Mutating an antibody Fv against a Vibrio DUF4169 family protein

The target is a DUF4169 family protein from Vibrio, possibly a single domain of it: MPKDRNLVNFSEEYELNNRLKRNNKRQTEENRQKLKNIGDKAKKQLNKTRLTHEELDNAIERNQDKLD

The starting Fv, numbered sequentially along each chain, is: VH: QVQLQQSGAELVKPGASVKLSCKASGYPLTSPLIQWVKQRPGQGLEWIGEINLKYGLANYNQKFKGKATLTVDTSSSTAYMQLSSLTSEDSAVYYCANFHVAPAYWGQGTTLTVSS VL: DVVMTQTPLSLPVSLGDQASISCRSSQSLIDDEGNNRLHWYLQKPGQSPKLLIYKASNRASGVPDRFSGSGSGTDFTLKISRVEAEDLGVYFCSQTEELPFTFGGGTKLEIK

The two are predicted to dock like this:
Amino acid sequence: MPKDRNLVNFSEEYELNNRLKRNNKRQTEENRQKLKNIGDKAKKQLNKTRLTHEELDNAIERNQDKLD
Amino acid sequence: QVQLQQSGAELVKPGASVKLSCKASGYPLTSPLIQWVKQRPGQGLEWIGEINLKYGLANYNQKFKGKATLTVDTSSSTAYMQLSSLTSEDSAVYYCANFHVAPAYWGQGTTLTVSS
Amino acid sequence: DVVMTQTPLSLPVSLGDQASISCRSSQSLIDDEGNNRLHWYLQKPGQSPKLLIYKASNRASGVPDRFSGSGSGTDFTLKISRVEAEDLGVYFCSQTEELPFTFGGGTKLEIK
């Protein structure tokens, strides 16, 4: 399968940190774990195995009260 | 003071389409997600879907796929909802809102009447 | 879809009475942080909904303390300790735990 650079790699710390930074959230281990959980829920809700950056940003907005 | 200003009442014929608007103003919203909600007389509220004012990415309630199309004009902070193939079942008050976090903001509603 | 069931459908009261409104969900609304993603709104005639209670028990800004929310998981209650004329209207619960977001059918609080 060709890789799509618009897809989030949740195993890479710097990708998680970039999403947190772009959404004005602290780049902490706690927030990175919460972001993985937010991502997992969004994958189920959208019936997808991978998320685009925009899809994750929408999920962050729906869950912004969970992130510091 | 955040304000969601909706377009005026619409009277349309069955089979037509209509495009409703929702302009966000006052200061930048804390969340760019705009929700759309339908309320028919004597019935509860139904979530139609949401759209991100920054990116234009929409999520729909499956019930409204094919009926509603959400778009945005990011330069004017305006969300749009187009309703197609109108029937009497589409007669309702339609709200735009920002309500998944507190504080919640709701537009004043747009009344759509579909009449022969 | 998460089904939200409100009771009663109509709640006639005298001013000064206590009122209690129930909302039940078809599945738990507890999120992964232990918060109940259940909210209460009041809609007065001719107006848009106004948030009263968010996350089951938190009063929104400007909401009088005679309004209180309680419950967890699938069973939730809104209480008004002393009903005033400005409290009349239709009350809705809503959930934001699962997509699509869903609403209860409403409870009309009206004068007996």

All structures and outcomes here come from computation, not from experiment.

Trial 1. Light-chain K55, in CDR-L2, forms a salt bridge with target D65. What verdict would you give K55N for predicted binding?

Result: Unfavourable; predicted binding goes down. N55 makes no lasting contact with the target, probably because a short, neutral amide can replace neither the reach nor the charge of lysine. The starting design remains the incumbent, the best so far.

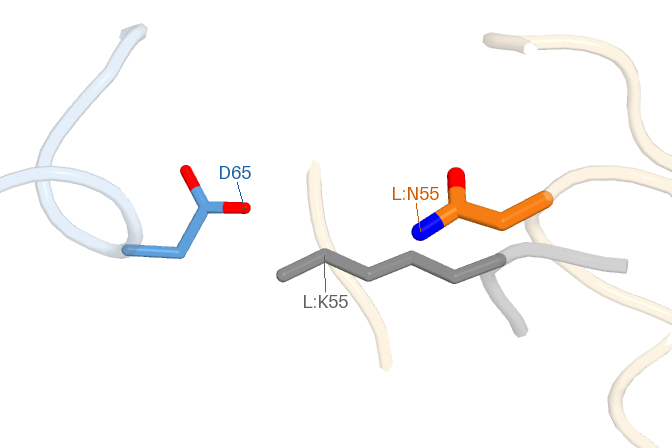
Light-chain K55N beside target D65, with the old side chain gray, the new one orange and target residues blue. These views use one predicted model apiece and draw its polar contacts as dashes; the discussion ignores those that don't recur across predictions.

Trial 2. Light-chain R37, in CDR-L1, also pairs with target D65, but lies near the like charge of target K66. What happens to binding in the R37Y variant?

Result: It likely goes down. Y37 hydrogen-bonds to D65 and rests against K66, while light-chain D32 loses its salt bridge to K66. Neutral contacts seem a poor exchange for charge pairs, so R37 stays.

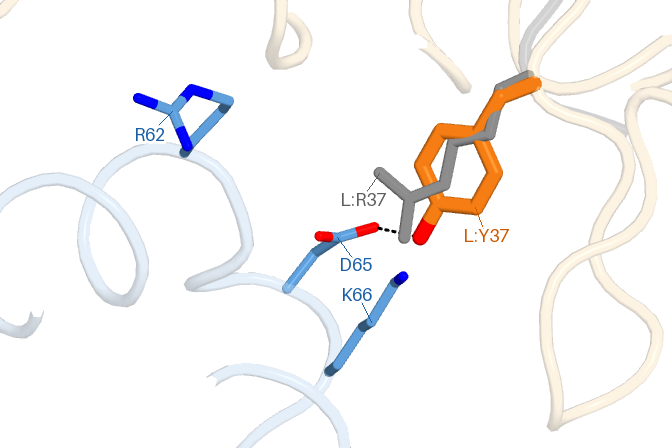
Light-chain R37Y with target R62, D65 and K66.

Trial 3. Light-chain E33, in CDR-L1, forms a salt bridge with target K34 and leans on K66. Light-chain E97, in CDR-L3, holds target K41 by a salt bridge and a backbone hydrogen bond. What is the net effect of E33Y/E97V?

Result: A large net loss in predicted binding, and the pair is dropped. The complex cannot be modelled with confidence, so no new contacts can be described. Removing acids that face lysines is a plausible cause, but the blame cannot be divided between the mutations.

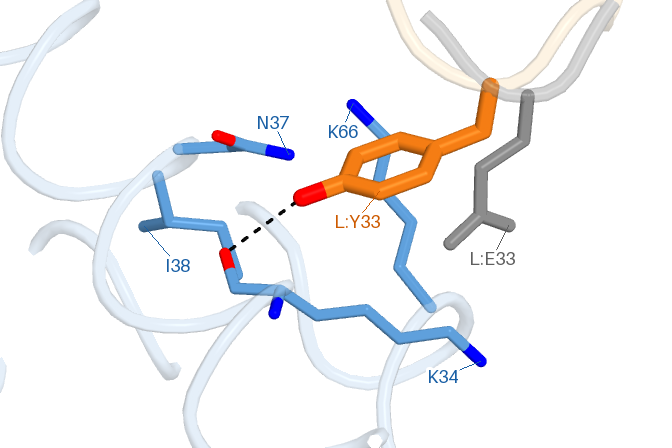
Light-chain E33Y with target K34, N37, I38 and K66.

Trial 4. The incumbent still has light-chain R37 paired with target D65, close to K66. How would you judge R37N?

Result: Unfavourable; modelled binding goes down. N37 has no stable partner on the target, and heavy-chain L57 loses its backbone hydrogen bond to target N58. Both replacements suggest that arginine's attraction to D65 outweighs any repulsion from K66, and R37 is retained.

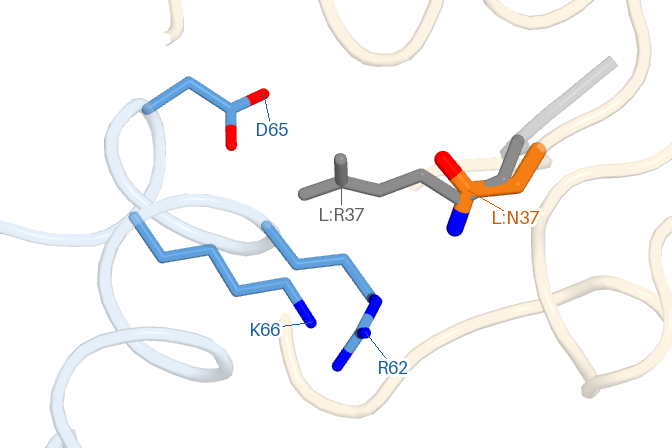
Light-chain R37N with target R62, D65 and K66.

Trial 5. Heavy-chain P32, in CDR-H1, sits against target E61. What happens to binding in the P32N variant?

Result: It likely goes up, and this variant becomes the incumbent. N32 still sits against E61 and now hydrogen-bonds to it through both backbone and side chain. Proline has no NH to donate, so asparagine probably suits a carboxylate neighbour much better.

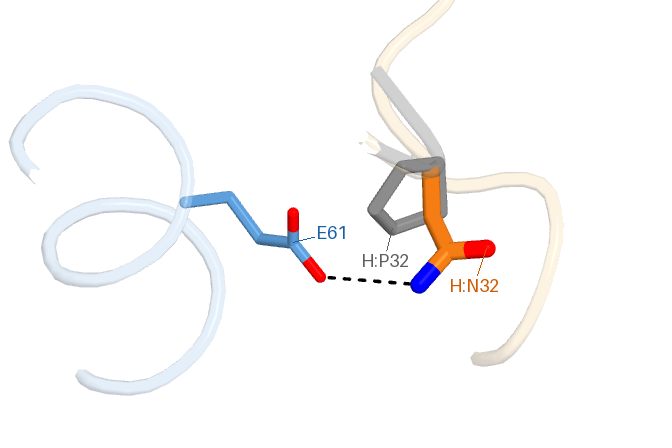
Heavy-chain P32N with target E61.

Trial 6. Next door, heavy-chain S31 hydrogen-bonds to target E61. What is the net effect of giving the incumbent S31N?

Result: Essentially no net effect is predicted, and S31 stays. N31 touches E61 without the hydrogen bond. Elsewhere, heavy-chain Y55 gains a hydrogen bond to target D57, while heavy-chain K54 nears the like charge of target R22. The gains and losses may simply cancel.

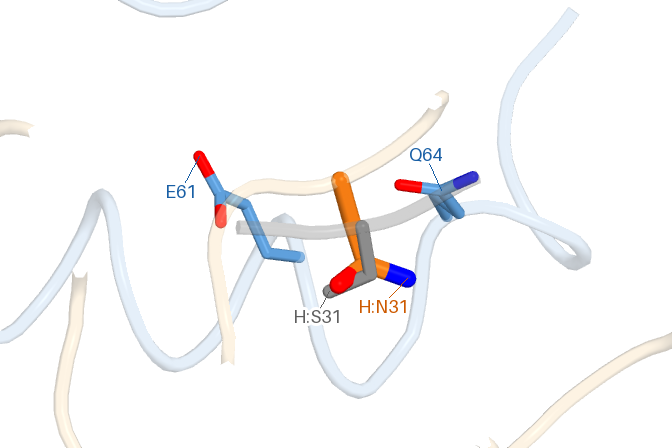
Heavy-chain S31N with target E61 and Q64.

Trial 7. Heavy-chain L33, in CDR-H1, nestles against target N58, E61 and R62. What verdict would you give L33P?

Result: Unfavourable; computed binding goes down, so L33 is kept. P33 reaches only E61. Heavy-chain N32 loses its hydrogen bonds to E61, and heavy-chain T30 its backbone bond to target Q64. Proline probably fills the space less well and also bends the loop out of position.

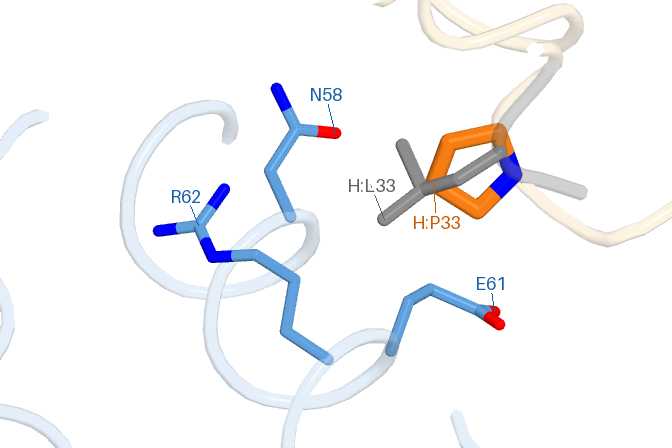
Heavy-chain L33P with target N58, E61 and R62.

Trial 8. Heavy-chain L33 lies against target N58, E61 and R62, and light-chain D32, in CDR-L1, forms a salt bridge with target K66. What happens to binding with heavy-chain L33Y/light-chain D32Q?

Result: It likely falls steeply, and the incumbent stands. No reliable binding arrangement emerges. The tyrosine ring may crowd the interface, and glutamine lacks the charge that attracts K66, but this trial cannot separate those effects.

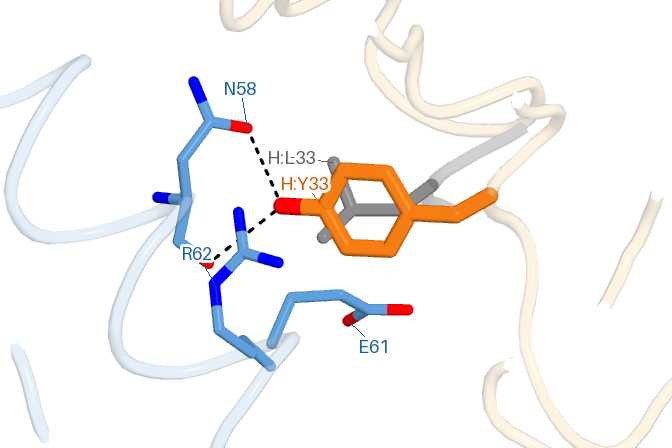
Heavy-chain L33Y with target N58, E61 and R62.

Trial 9. Light-chain D32, the salt-bridge partner of target K66, now changes alone. What is the net effect of D32A?

Result: A net loss in predicted binding, so D32 stays. A32 has no persistent contact with the target, and no other contacts change. This points to the charge pair with K66 as useful in its own right.

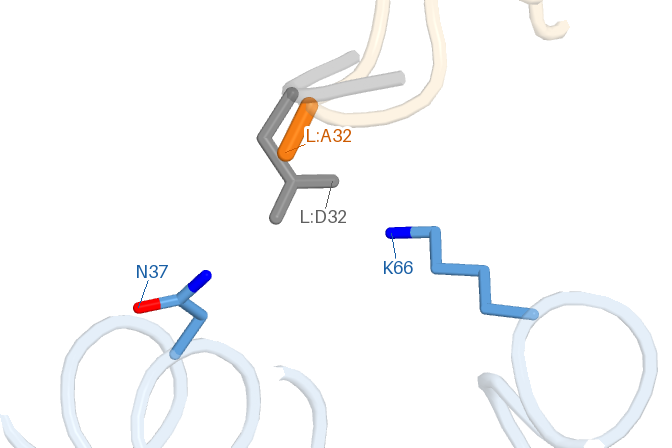
Light-chain D32A with target N37 and K66.

Trial 10. Heavy-chain L33 contacts target N58, the acidic E61 and the basic R62. How would you judge L33K?

Result: Strongly unfavourable; predicted binding drops sharply, and L33 stays. K33 hydrogen-bonds to the backbone of N58 but forms no salt bridge with E61, and its charge lands near R62. Repulsion probably compounds the loss of leucine's nonpolar fit.

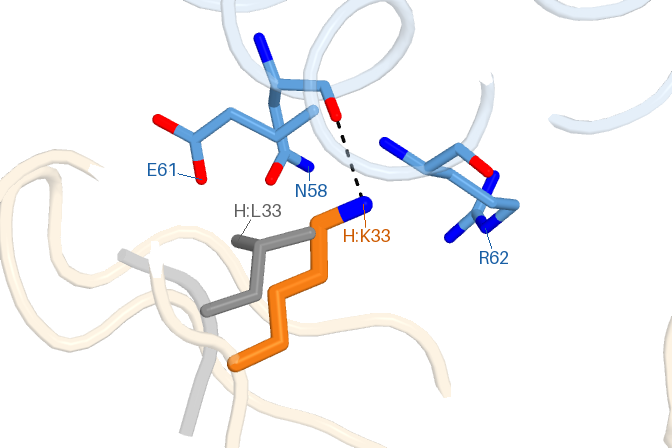
Heavy-chain L33K with target N58, E61 and R62.

Trial 11. In the incumbent, heavy-chain Y55 of CDR-H2 hydrogen-bonds to target R22 and lies against E54 and D57. What happens to binding in the Y55S variant?

Result: It likely goes up, and Y55S joins P32N in the incumbent. S55 touches only E54, and heavy-chain L33 and L57 also give up some packing. The contacts do not explain the gain, though a small polar side chain may be easier to accommodate beside this acidic patch.

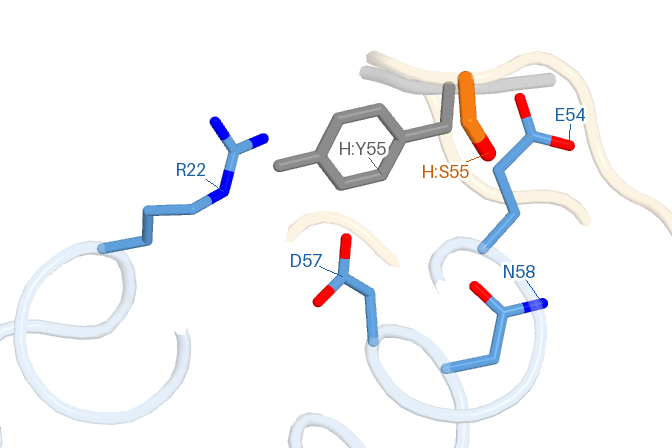
Heavy-chain Y55S with target R22, E54, D57 and N58.

Trial 12. Light-chain L99, in CDR-L3, rests on target Q45 and R62. What is the net effect of L99V?

Result: No appreciable net effect is expected, and L99 remains. The shorter valine only grazes Q45 and R62, which suggests that leucine's packing here contributes little.

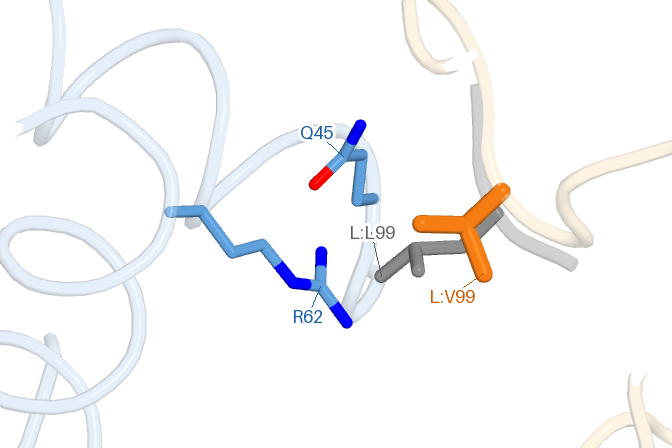
Light-chain L99V with target Q45 and R62.

Trial 13. In CDR-H1, heavy-chain P28 makes no regular contact with the target, while heavy-chain S31 hydrogen-bonds to target E61. What verdict would you give P28G/S31N?

Result: Favourable; predicted binding goes up, and both mutations enter the incumbent. G28 stays off the target, but N31 packs against E61 and hydrogen-bonds to its side chain, its backbone and target Q64. Glycine may free the loop to place the amide better. However, Y55S has also arrived since S31N was neutral in trial 6, so the credit cannot be assigned from this trial.

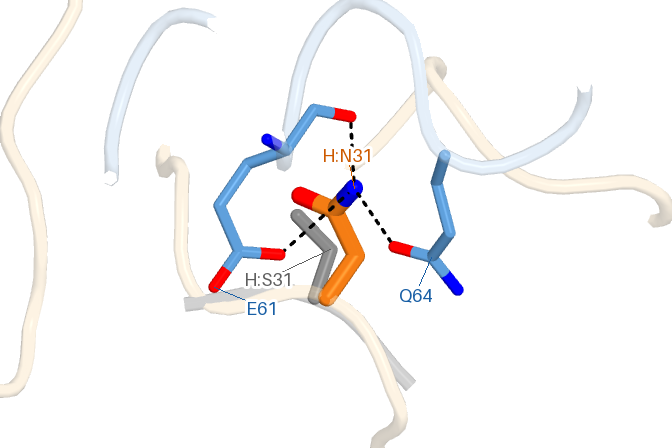
Heavy-chain S31N with target E61 and Q64.

Trial 14. Heavy-chain L33 meets target N58, E61 and R62 in the new incumbent. What happens to binding when L33I swaps it for an isomer?

Result: It likely goes down a long way, and L33 is kept. I33 touches E61 and R62 but not N58. Heavy-chain N31 loses its bond to the E61 backbone, and heavy-chain L57 its backbone bond to N58, though a few contacts form elsewhere. Isoleucine branches nearer the main chain, so the site seems to need leucine's shape as well as its nonpolar character.

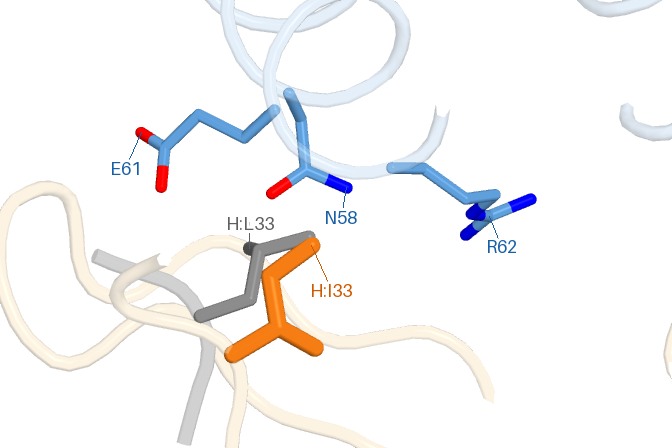
Heavy-chain L33I with target N58, E61 and R62.

Trial 15. Light-chain L99 now rests only on target Q45. What is the net effect of L99N?

Result: Little or no net effect on modelled binding, so the incumbent is unchanged. N99 hydrogen-bonds to target R62, while the packing on Q45 goes, as does the backbone bond from light-chain E97 to Q45. The exchange appears roughly even.

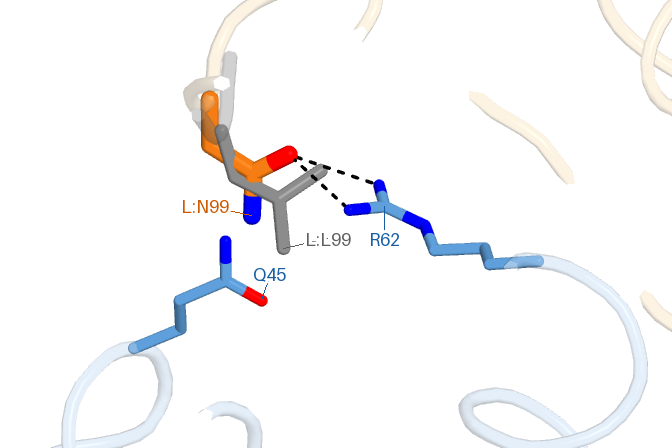
Light-chain L99N with target Q45 and R62.

Trial 16. Light-chain L99 still lies against target Q45. How would you judge L99Y?

Result: Unfavourable; predicted binding goes down, and L99 stays. Y99 packs against Q45 and R62 and hydrogen-bonds to R62, while heavy-chain N31 loses its packing on target E61. These added contacts do not account for a loss. Since valine and asparagine are tolerated, the bulky ring may be nudging the target out of place.

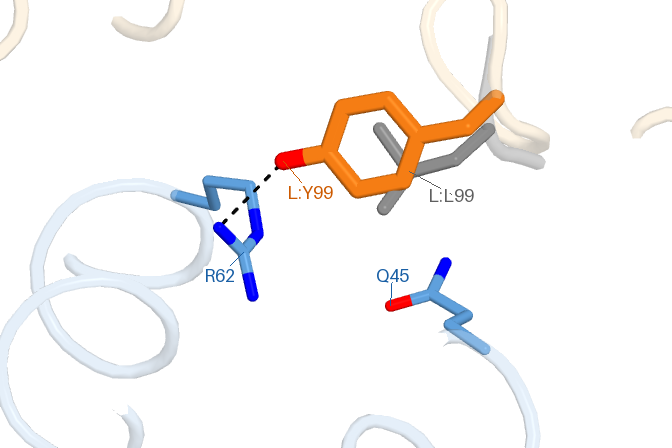
Light-chain L99Y with target Q45 and R62.

Trial 17. Heavy-chain N31 lies against target E61 and hydrogen-bonds to its side chain, its backbone and Q64. What happens to binding when N31S restores serine, with G28 left in place?

Result: It likely goes down, so N31 stays. S31 keeps just a hydrogen bond to E61. This isolates a contribution from N31 in the present background, probably because its longer amide bridges E61 and Q64. It does not show whether G28 is needed.

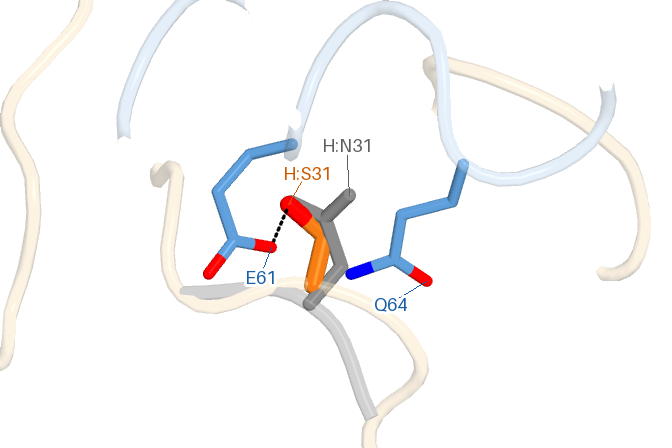
Heavy-chain N31S with target E61 and Q64.

The best design overall is the one from trial 13. It carries heavy-chain P28G/S31N/P32N/Y55S with the original light chain, has a confidently modelled interface, and is predicted to bind far better than the start: VH: QVQLQQSGAELVKPGASVKLSCKASGYGLTNNLIQWVKQRPGQGLEWIGEINLKSGLANYNQKFKGKATLTVDTSSSTAYMQLSSLTSEDSAVYYCANFHVAPAYWGQGTTLTVSS VL: DVVMTQTPLSLPVSLGDQASISCRSSQSLIDDEGNNRLHWYLQKPGQSPKLLIYKASNRASGVPDRFSGSGSGTDFTLKISRVEAEDLGVYFCSQTEELPFTFGGGTKLEIK

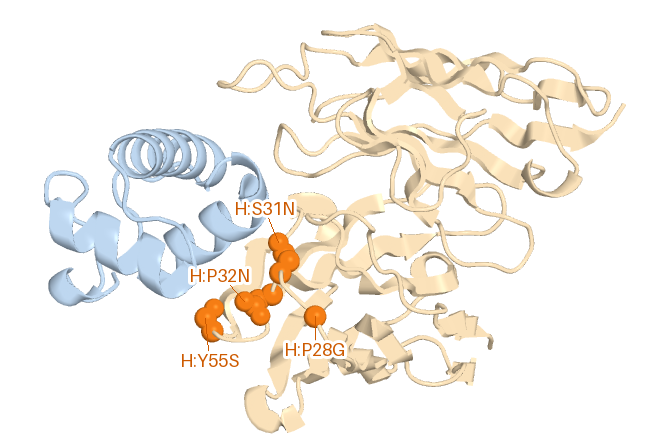
The whole final complex, with the target pale blue, the binder pale orange and side chains that differ from the start as orange spheres.

Against this largely helical, highly charged site, the predictions favour hydrogen-bond donors around target E61 and Q64. Asparagines at heavy-chain 31 and 32 supply them, although the benefit of N31 appears only in the design that also has G28 and S55. They favour leucine at heavy-chain 33, fitted against target N58, E61 and R62, and the small serine over tyrosine at heavy-chain 55, beside target E54. Heavy-chain E50 pairs with target R62 but is never varied.

On the light chain, the predictions favour complementary charges: R37 and K55 for target D65, and D32 for target K66. Light-chain E33 and E97, which face target K34 and K41, also look worth keeping, though they are tested only together. Light-chain 99 accepts leucine, valine or asparagine about equally.

The changes to avoid, by these predictions, are neutralising those salt bridges, putting a bulky ring at light-chain 99, and replacing heavy-chain L33, even with isoleucine.